# Side-chain preferences of a nanobody against Erythrobacter glutathione peroxidase

The target is glutathione peroxidase from *Erythrobacter*, or possibly one domain of it.

Target sequence: MSDEKSNDVPPDHLSVNPRSPAFDAEVLQRGVGIRFKDRVRTDIEEYSISEGWVRVQAGKTVDRKGQPLTIKLTGPVEAWYEDLGDNPPVAKKE

Starting nanobody, numbered sequentially along the chain: QVQLVESGGGLVQAGGSLRLSCAVSGRASSVSAAGWFRQAPGKEREFVAGIRWDGGDTYVADSAKGRFTISRDNAKNSVYLQMDSLKPEDTALYYCAALSSMSSGYLGLEEYYLYWGQGTQVTVSS

Backbone model:
Amino acid sequence: MSDEKSNDVPPDHLSVNPRSPAFDAEVLQRGVGIRFKDRVRTDIEEYSISEGWVRVQAGKTVDRKGQPLTIKLTGPVEAWYEDLGDNPPVAKKE
Amino acid sequence: QVQLVESGGGLVQAGGSLRLSCAVSGRASSVSAAGWFRQAPGKEREFVAGIRWDGGDTYVADSAKGRFTISRDNAKNSVYLQMDSLKPEDTALYYCAALSSMSSGYLGLEEYYLYWGQGTQVTVSS
Repeated sequence: MSDEKSNDVPPDHLSVNPRSPAFDAEVLQRGVGIRFKDRVRTDIEEYSISEGWVRVQAGKTVDRKGQPLTIKLTGPVEAWYEDLGDNPPVAKKE
Repeated sequence: QVQLVESGGGLVQAGGSLRLSCAVSGRASSVSAAGWFRQAPGKEREFVAGIRWDGGDTYVADSAKGRFTISRDNAKNSVYLQMDSLKPEDTALYYCAALSSMSSGYLGLEEYYLYWGQGTQVTVSS
């Protein structure tokens, strides 16, 4: 009986911003799918599953340092790796 | 893995045109946006143009506005850079690059691009 796939999920906290302590290029290069408030999203810059929030890019503007401006939205977050084919294990808050 | 392969570079006279292509293969669904960067000898690599995979929004650097057009063909998982009115200062190695599926981020920030091609040389003679 196979039951080991449930462990291969993205980390609890992840950011695409290379300056963030939550940045992880190897994780991001696997492809990470995100569901927020029951909708799949492709605009997530950072998330925390345990804390229940995401940051999304606020339009096309950047700050004085050239970083995209983001806003924080609260709600349920789920994440999975896109390199695992159909029906990957999903990280979510229990 | 996502792989990016550029093509279409070459030697062209000033005022001429070239069309660069970037084929995205492997897990193309892991890409949310693609862009073109270039590096001339002795200079830092700079953003040229970018396009979102969804919706097709584009950004073009000021140095290329009005002369370069970025486009995509989702059925072929490909991105194109049409370069018109070429100048000798456009001579550079042109790289295709892509952002992860997690975010379509700001298209002009090089450090956000995780996938890179090997580059295709464009040389514009006077």

Every structure and effect described here is predicted, and none rests on binding measurements.

## CDR3 and the target's hydrophobic patch

The first design mutates methionine 102 to phenylalanine, best thought of as a predicted downgrade to binding. In CDR3 of the starting nanobody, the first incumbent, Met102 nestles among the target's Leu14, Val16, Leu28, Val32 and Ile44 through Tyr47, and forms a main-chain hydrogen bond with Ile44. With phenylalanine, no reliable bound arrangement emerges. The site may suit a flexible chain better than a rigid ring, and methionine stays.

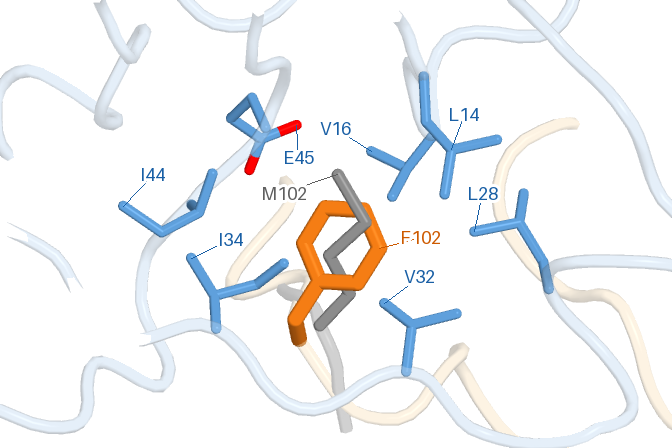
Methionine 102 to phenylalanine near target Leu14, Val16, Leu28 and Val32, with the old side chain gray, the new one orange and target residues blue. The close-ups each come from a single predicted structure, whose polar contacts are dashed; the description keeps to bonds found in a majority of the models.

Mutating the adjacent serine 103 to tyrosine is expected to improve binding. Both residues rest against target Val16. The ring might cover more surface, but the unchanged partner leaves the gain unexplained. This design becomes the incumbent.

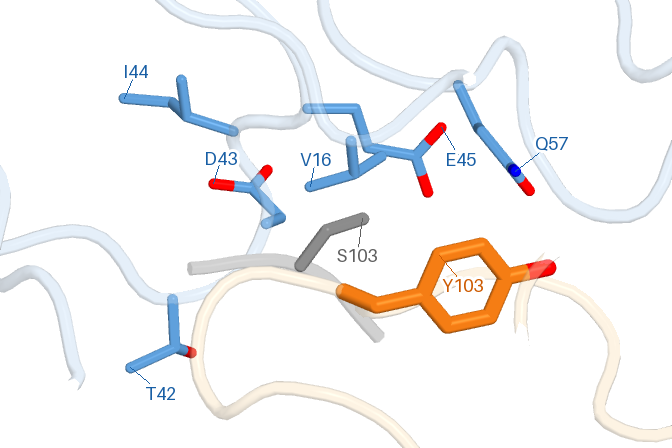
Serine 103 to tyrosine, with target Val16, Asp43 and Glu45.

## The far end of CDR3

The computed reading of tyrosine 115 to tryptophan is a probable gain in affinity. Tyr115 lies against Gln29, in a target helix, and hydrogen bonds to its backbone. Tryptophan keeps the packing without that bond, while binder Leu114 gains a backbone hydrogen bond to Gln29. The broader ring may seat this stretch better against the helix, and it is carried forward.

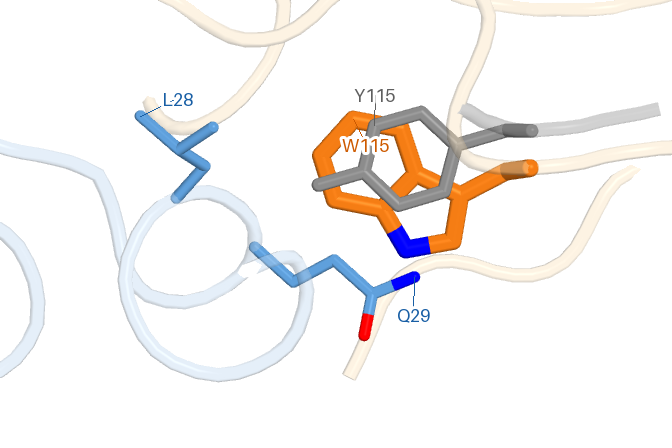
Tyrosine 115 to tryptophan, with target Leu28 and Gln29.

Modeling suggests that, upon mutation of tyrosine 112 to arginine, the binder loses affinity. Tyr112 covers the target's Val16–Pro18 loop and both touches and hydrogen bonds to target Gln67. Arginine retains that bond and adds a salt bridge to target Glu45, but no longer packs against Pro18 or Gln67. The charge pair and small gains elsewhere apparently cannot replace the aromatic surface, so tyrosine remains.

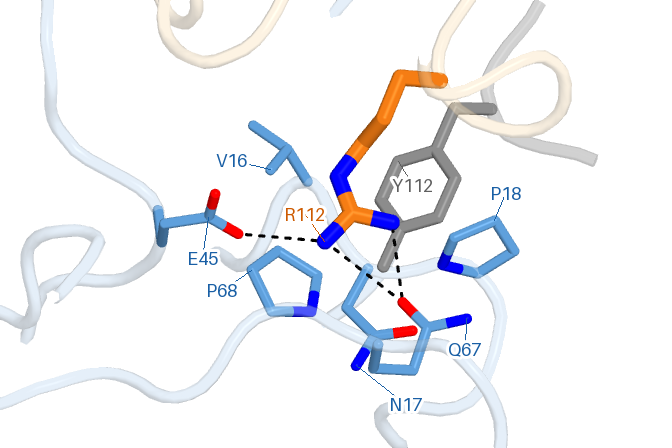
Tyrosine 112 to arginine, with target Val16, Pro18, Glu45 and Gln67.

## CDR1 beside the target helix

The serine 30 to tyrosine variant, set against the incumbent, is predicted to be a much weaker binder. The CDR1 serine only grazes target Gln29, Arg30 and Gly31. Tyrosine instead meets target Glu82 and Asp83, perhaps because it is too large for the serine's space and must lie beside these acidic residues. It is discarded.

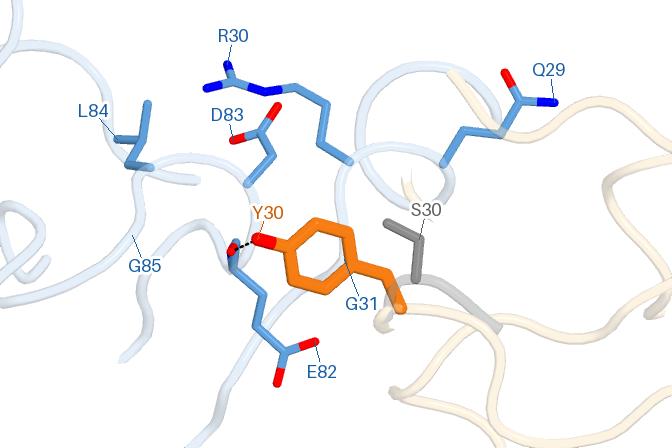
Serine 30 to tyrosine, with target Arg30, Gly31, Glu82 and Asp83.

Comparing serine 30 to valine with the incumbent, the prediction is stronger binding. Valine turns the glancing contact into packing against target Arg30 and Gly31, and binder Ser100 gains a hydrogen bond to the backbone of target Leu28. A compact nonpolar group seems to fill a space that a ring overfills. Valine joins the incumbent.

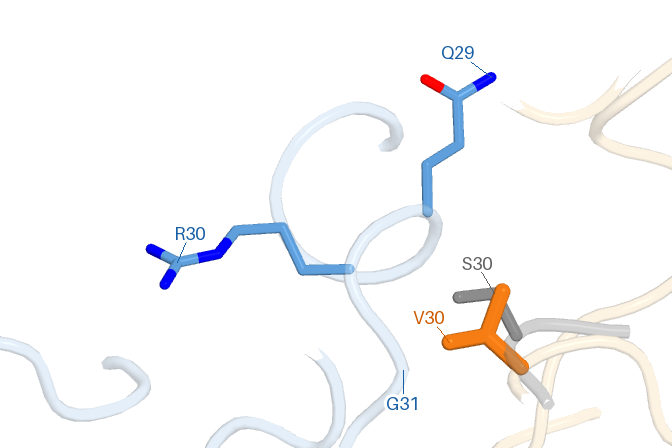
Serine 30 to valine, with target Gln29, Arg30 and Gly31.

## Along the CDR3 contact surface

Tyrosine 106 to threonine can be regarded as neutral for predicted binding. In the incumbent, Tyr106 merely brushes target Gln57 and Val62, and threonine makes no persistent contact. The ring presumably has little to lose. The incumbent stands.

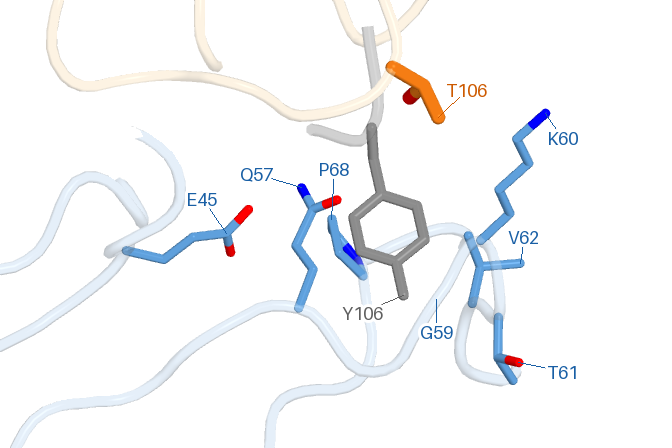
Tyrosine 106 to threonine, with target Gln57, Val62 and Pro68.

Leucine 114 to phenylalanine is expected to weaken binding severely. Leu114 fits against target Leu28 and Gln29, with a backbone hydrogen bond to the latter. Phenylalanine extends the packing to target Phe23 and Ala25 but loses that bond, although binder Tyr106 gains one to target Gln57. The bulkier ring may push the binder's main chain away from the helix. Leucine is kept.

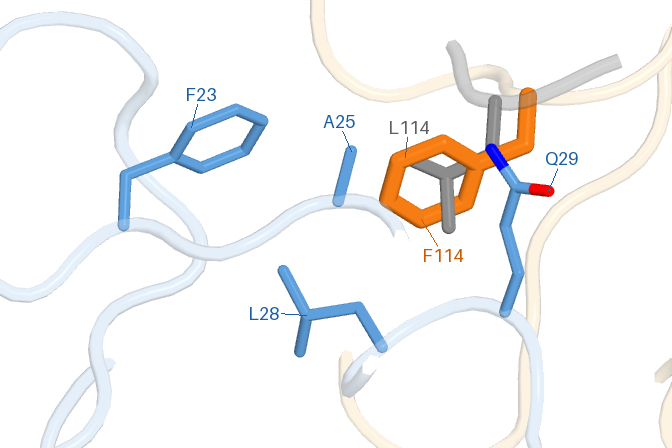
Leucine 114 to phenylalanine, with target Phe23, Ala25, Leu28 and Gln29.

For serine 104 to tyrosine, the models point to a large loss in affinity. Ser104 sits in faint contact with Glu45 on a target strand. Tyrosine leans on target Asp43 instead, and binder Met102 loses its packing with Glu45. A large side chain may disturb how CDR3 settles here, and the mutation is dropped.

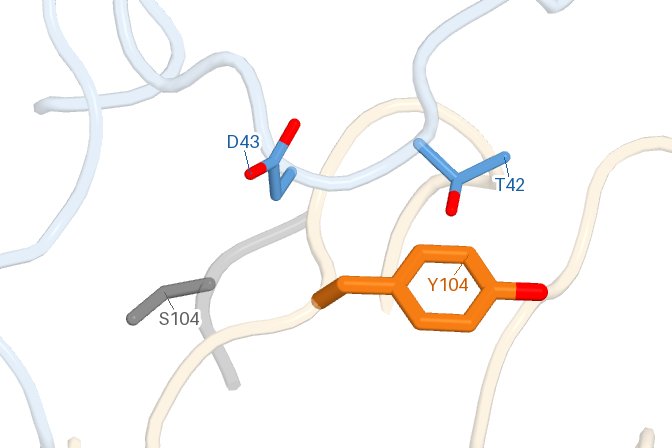
Serine 104 to tyrosine near target Thr42 and Asp43, with the old binder superimposed on the new pose.

With tyrosine 106 mutated to valine, the modeled binder retains about the same affinity. Valine packs against target Gln57, which tyrosine only skims. Elsewhere, binder Val30 and Tyr103 gain contacts, while binder Ser101 and Met102 lose theirs with target Glu82 and Glu45, respectively. As with threonine, the ring appears dispensable, but the incumbent is unchanged.

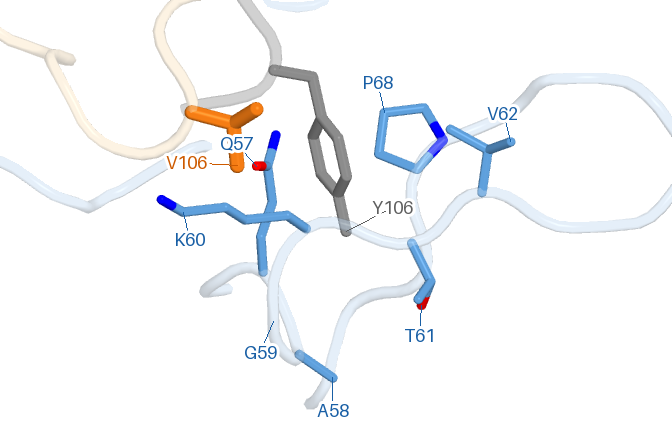
Tyrosine 106 to valine, with target Gln57, Val62 and Pro68.

Relative to the incumbent, the serine 104 to methionine variant is a weaker predicted binder and is set aside. Methionine trades the light touch on target Glu45 for packing against target Thr42. Binder Met102 again parts from Glu45, though that also happens in the neutral Val106 design and is unlikely to be the whole cause. Both replacements at 104 suggest a need for a small residue, with the flexible chain costing less than the ring.

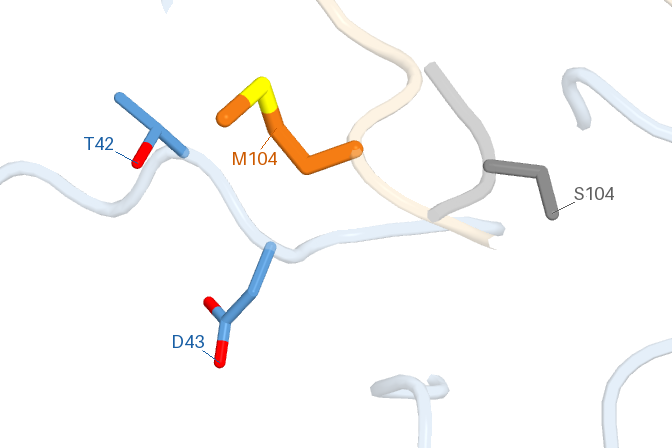
Serine 104 to methionine near target Thr42 and Asp43, with the old binder superimposed on the new pose.

Leucine 109 to threonine, weighed against the incumbent, is computed to be roughly equivalent. Leucine rests on target Pro68, which the shorter threonine scarcely reaches. Binder Tyr103 gains contacts with target Asp43 and Glu45, possibly offsetting this and the loss of the binder's Met102 packing on Glu45 and Leu114 bond to target Gln29. Leucine stays.

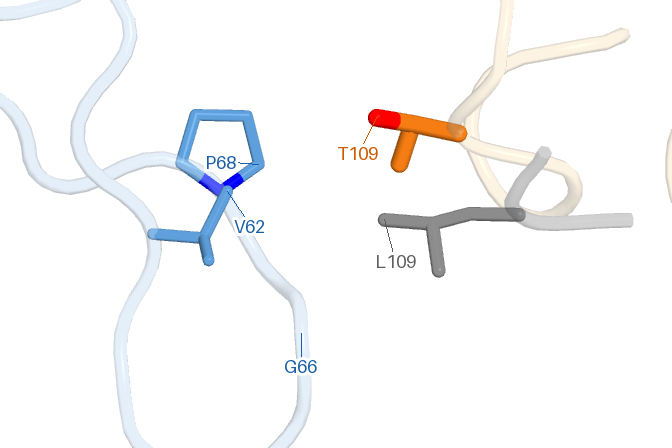
Leucine 109 to threonine, with target Val62, Gly66 and Pro68.

## CDR1 behind the contact surface

Serine 32 to glycine amounts to a predicted upgrade to binding. Neither residue touches the target consistently. However, CDR2 residues Arg52 and Asp54 now hydrogen bond to target Thr42, and binder Val30 reaches target Asp83, while binder Met102 loses target Ile44. The effect is probably indirect, with glycine's small size or backbone freedom letting the loops resettle. This design becomes the incumbent.

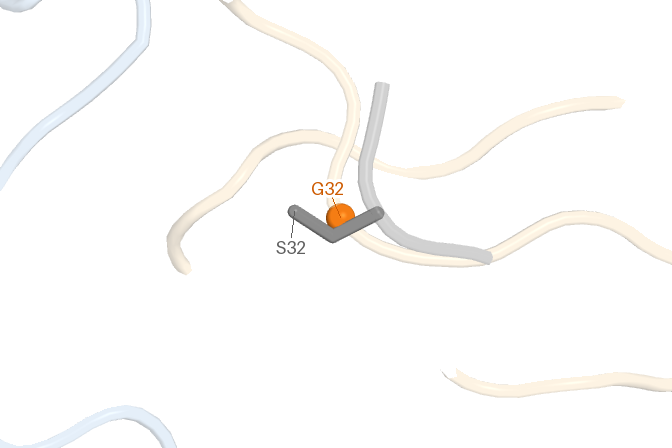
Serine 32 to glycine, with no target residue close enough to be drawn.

## CDR3 against the target's strands and loops

Serine 101 to valine is expected to weaken binding. Ser101 hydrogen bonds to target Glu82 and the backbone of target Val32. Valine, lacking a hydroxyl, only packs against target Gly31 and Val32, and binder Arg52 loses its bond to target Thr42. The polar bonds seem worth more than the new packing, so serine is retained.

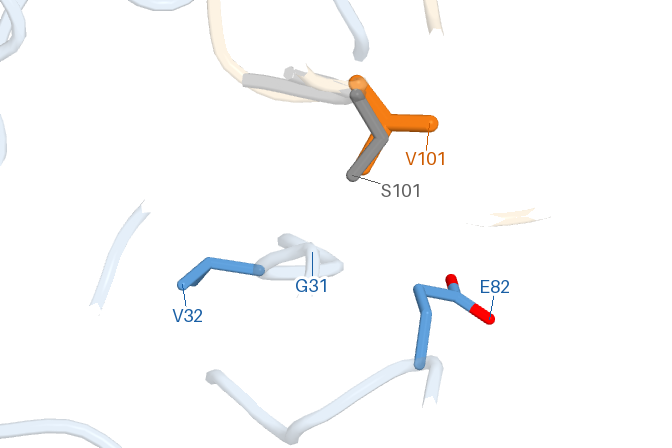
Serine 101 to valine, with target Gly31, Val32 and Glu82.

The computed verdict on glycine 105 to proline is probably no real difference. Gly105 makes a backbone hydrogen bond to target Glu45. Proline, which has no amide hydrogen to donate, instead packs against target Asp43 and Glu45. The exchange appears about even, and the incumbent holds.

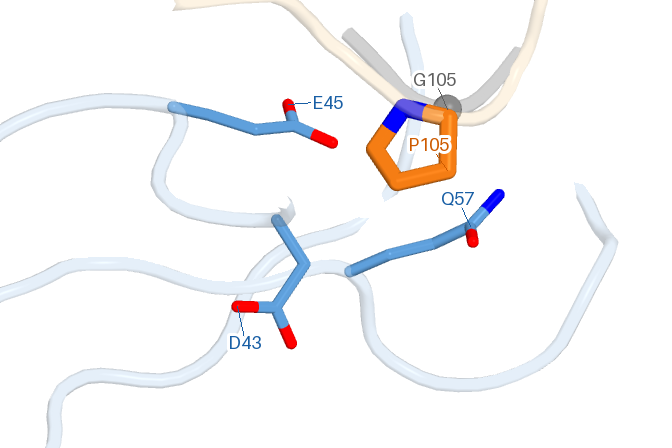
Glycine 105 to proline, with target Asp43, Glu45 and Gln57.

Modeling indicates that mutating tyrosine 112 to threonine costs the binder affinity. Tyr112 now spans target Val16, Asn17, Pro18 and Pro68 and hydrogen bonds to Asn17 and Gln67. Threonine keeps only the Val16 contact and is not adopted. Together with the arginine result, this suggests that bridging these target loops takes a broad ring with a polar tip.

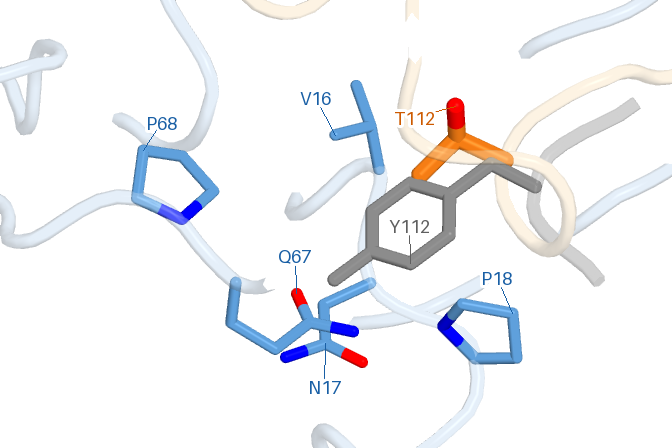
Tyrosine 112 to threonine, with target Val16, Asn17, Pro18, Gln67 and Pro68.

## The assembled interface

The best design combines serine 30 to valine, serine 32 to glycine, serine 103 to tyrosine and tyrosine 115 to tryptophan. It is predicted to bind far better than the starting nanobody, with a confidently modeled interface.

Final sequence: QVQLVESGGGLVQAGGSLRLSCAVSGRASVVGAAGWFRQAPGKEREFVAGIRWDGGDTYVADSAKGRFTISRDNAKNSVYLQMDSLKPEDTALYYCAALSSMYSGYLGLEEYYLWWGQGTQVTVSS

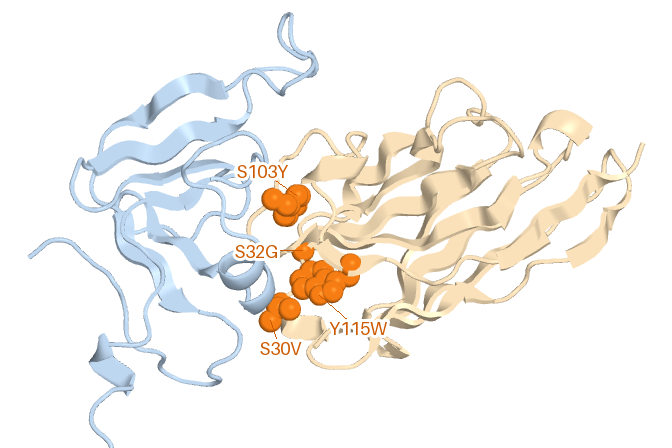
The final complex, with the target pale blue, the binder pale orange and side chains that differ from the start as orange spheres.

The predictions favor an interface carried mainly by CDR3. Binder position 102 suits a flexible methionine in the target's hydrophobic patch, 101 a hydroxyl for target Val32 and Glu82, and 104 a small residue near target Glu45. Tyrosine at 112 covers the target's Pro18 and Pro68 loops, while leucine at 114 and tryptophan at 115 lie along its helix. Tyrosine is also favored at 103, despite having no steady contact in the final model. In CDR1, the preference is for compact valine at 30 and glycine at 32.

Binder positions 105, 106 and 109 tolerate the substitutions tried. The predictions argue against aromatic rings at 30, 102 and 114, bulk at 104, removing the hydroxyl at 101, and giving up the ring at 112, even for a salt bridge.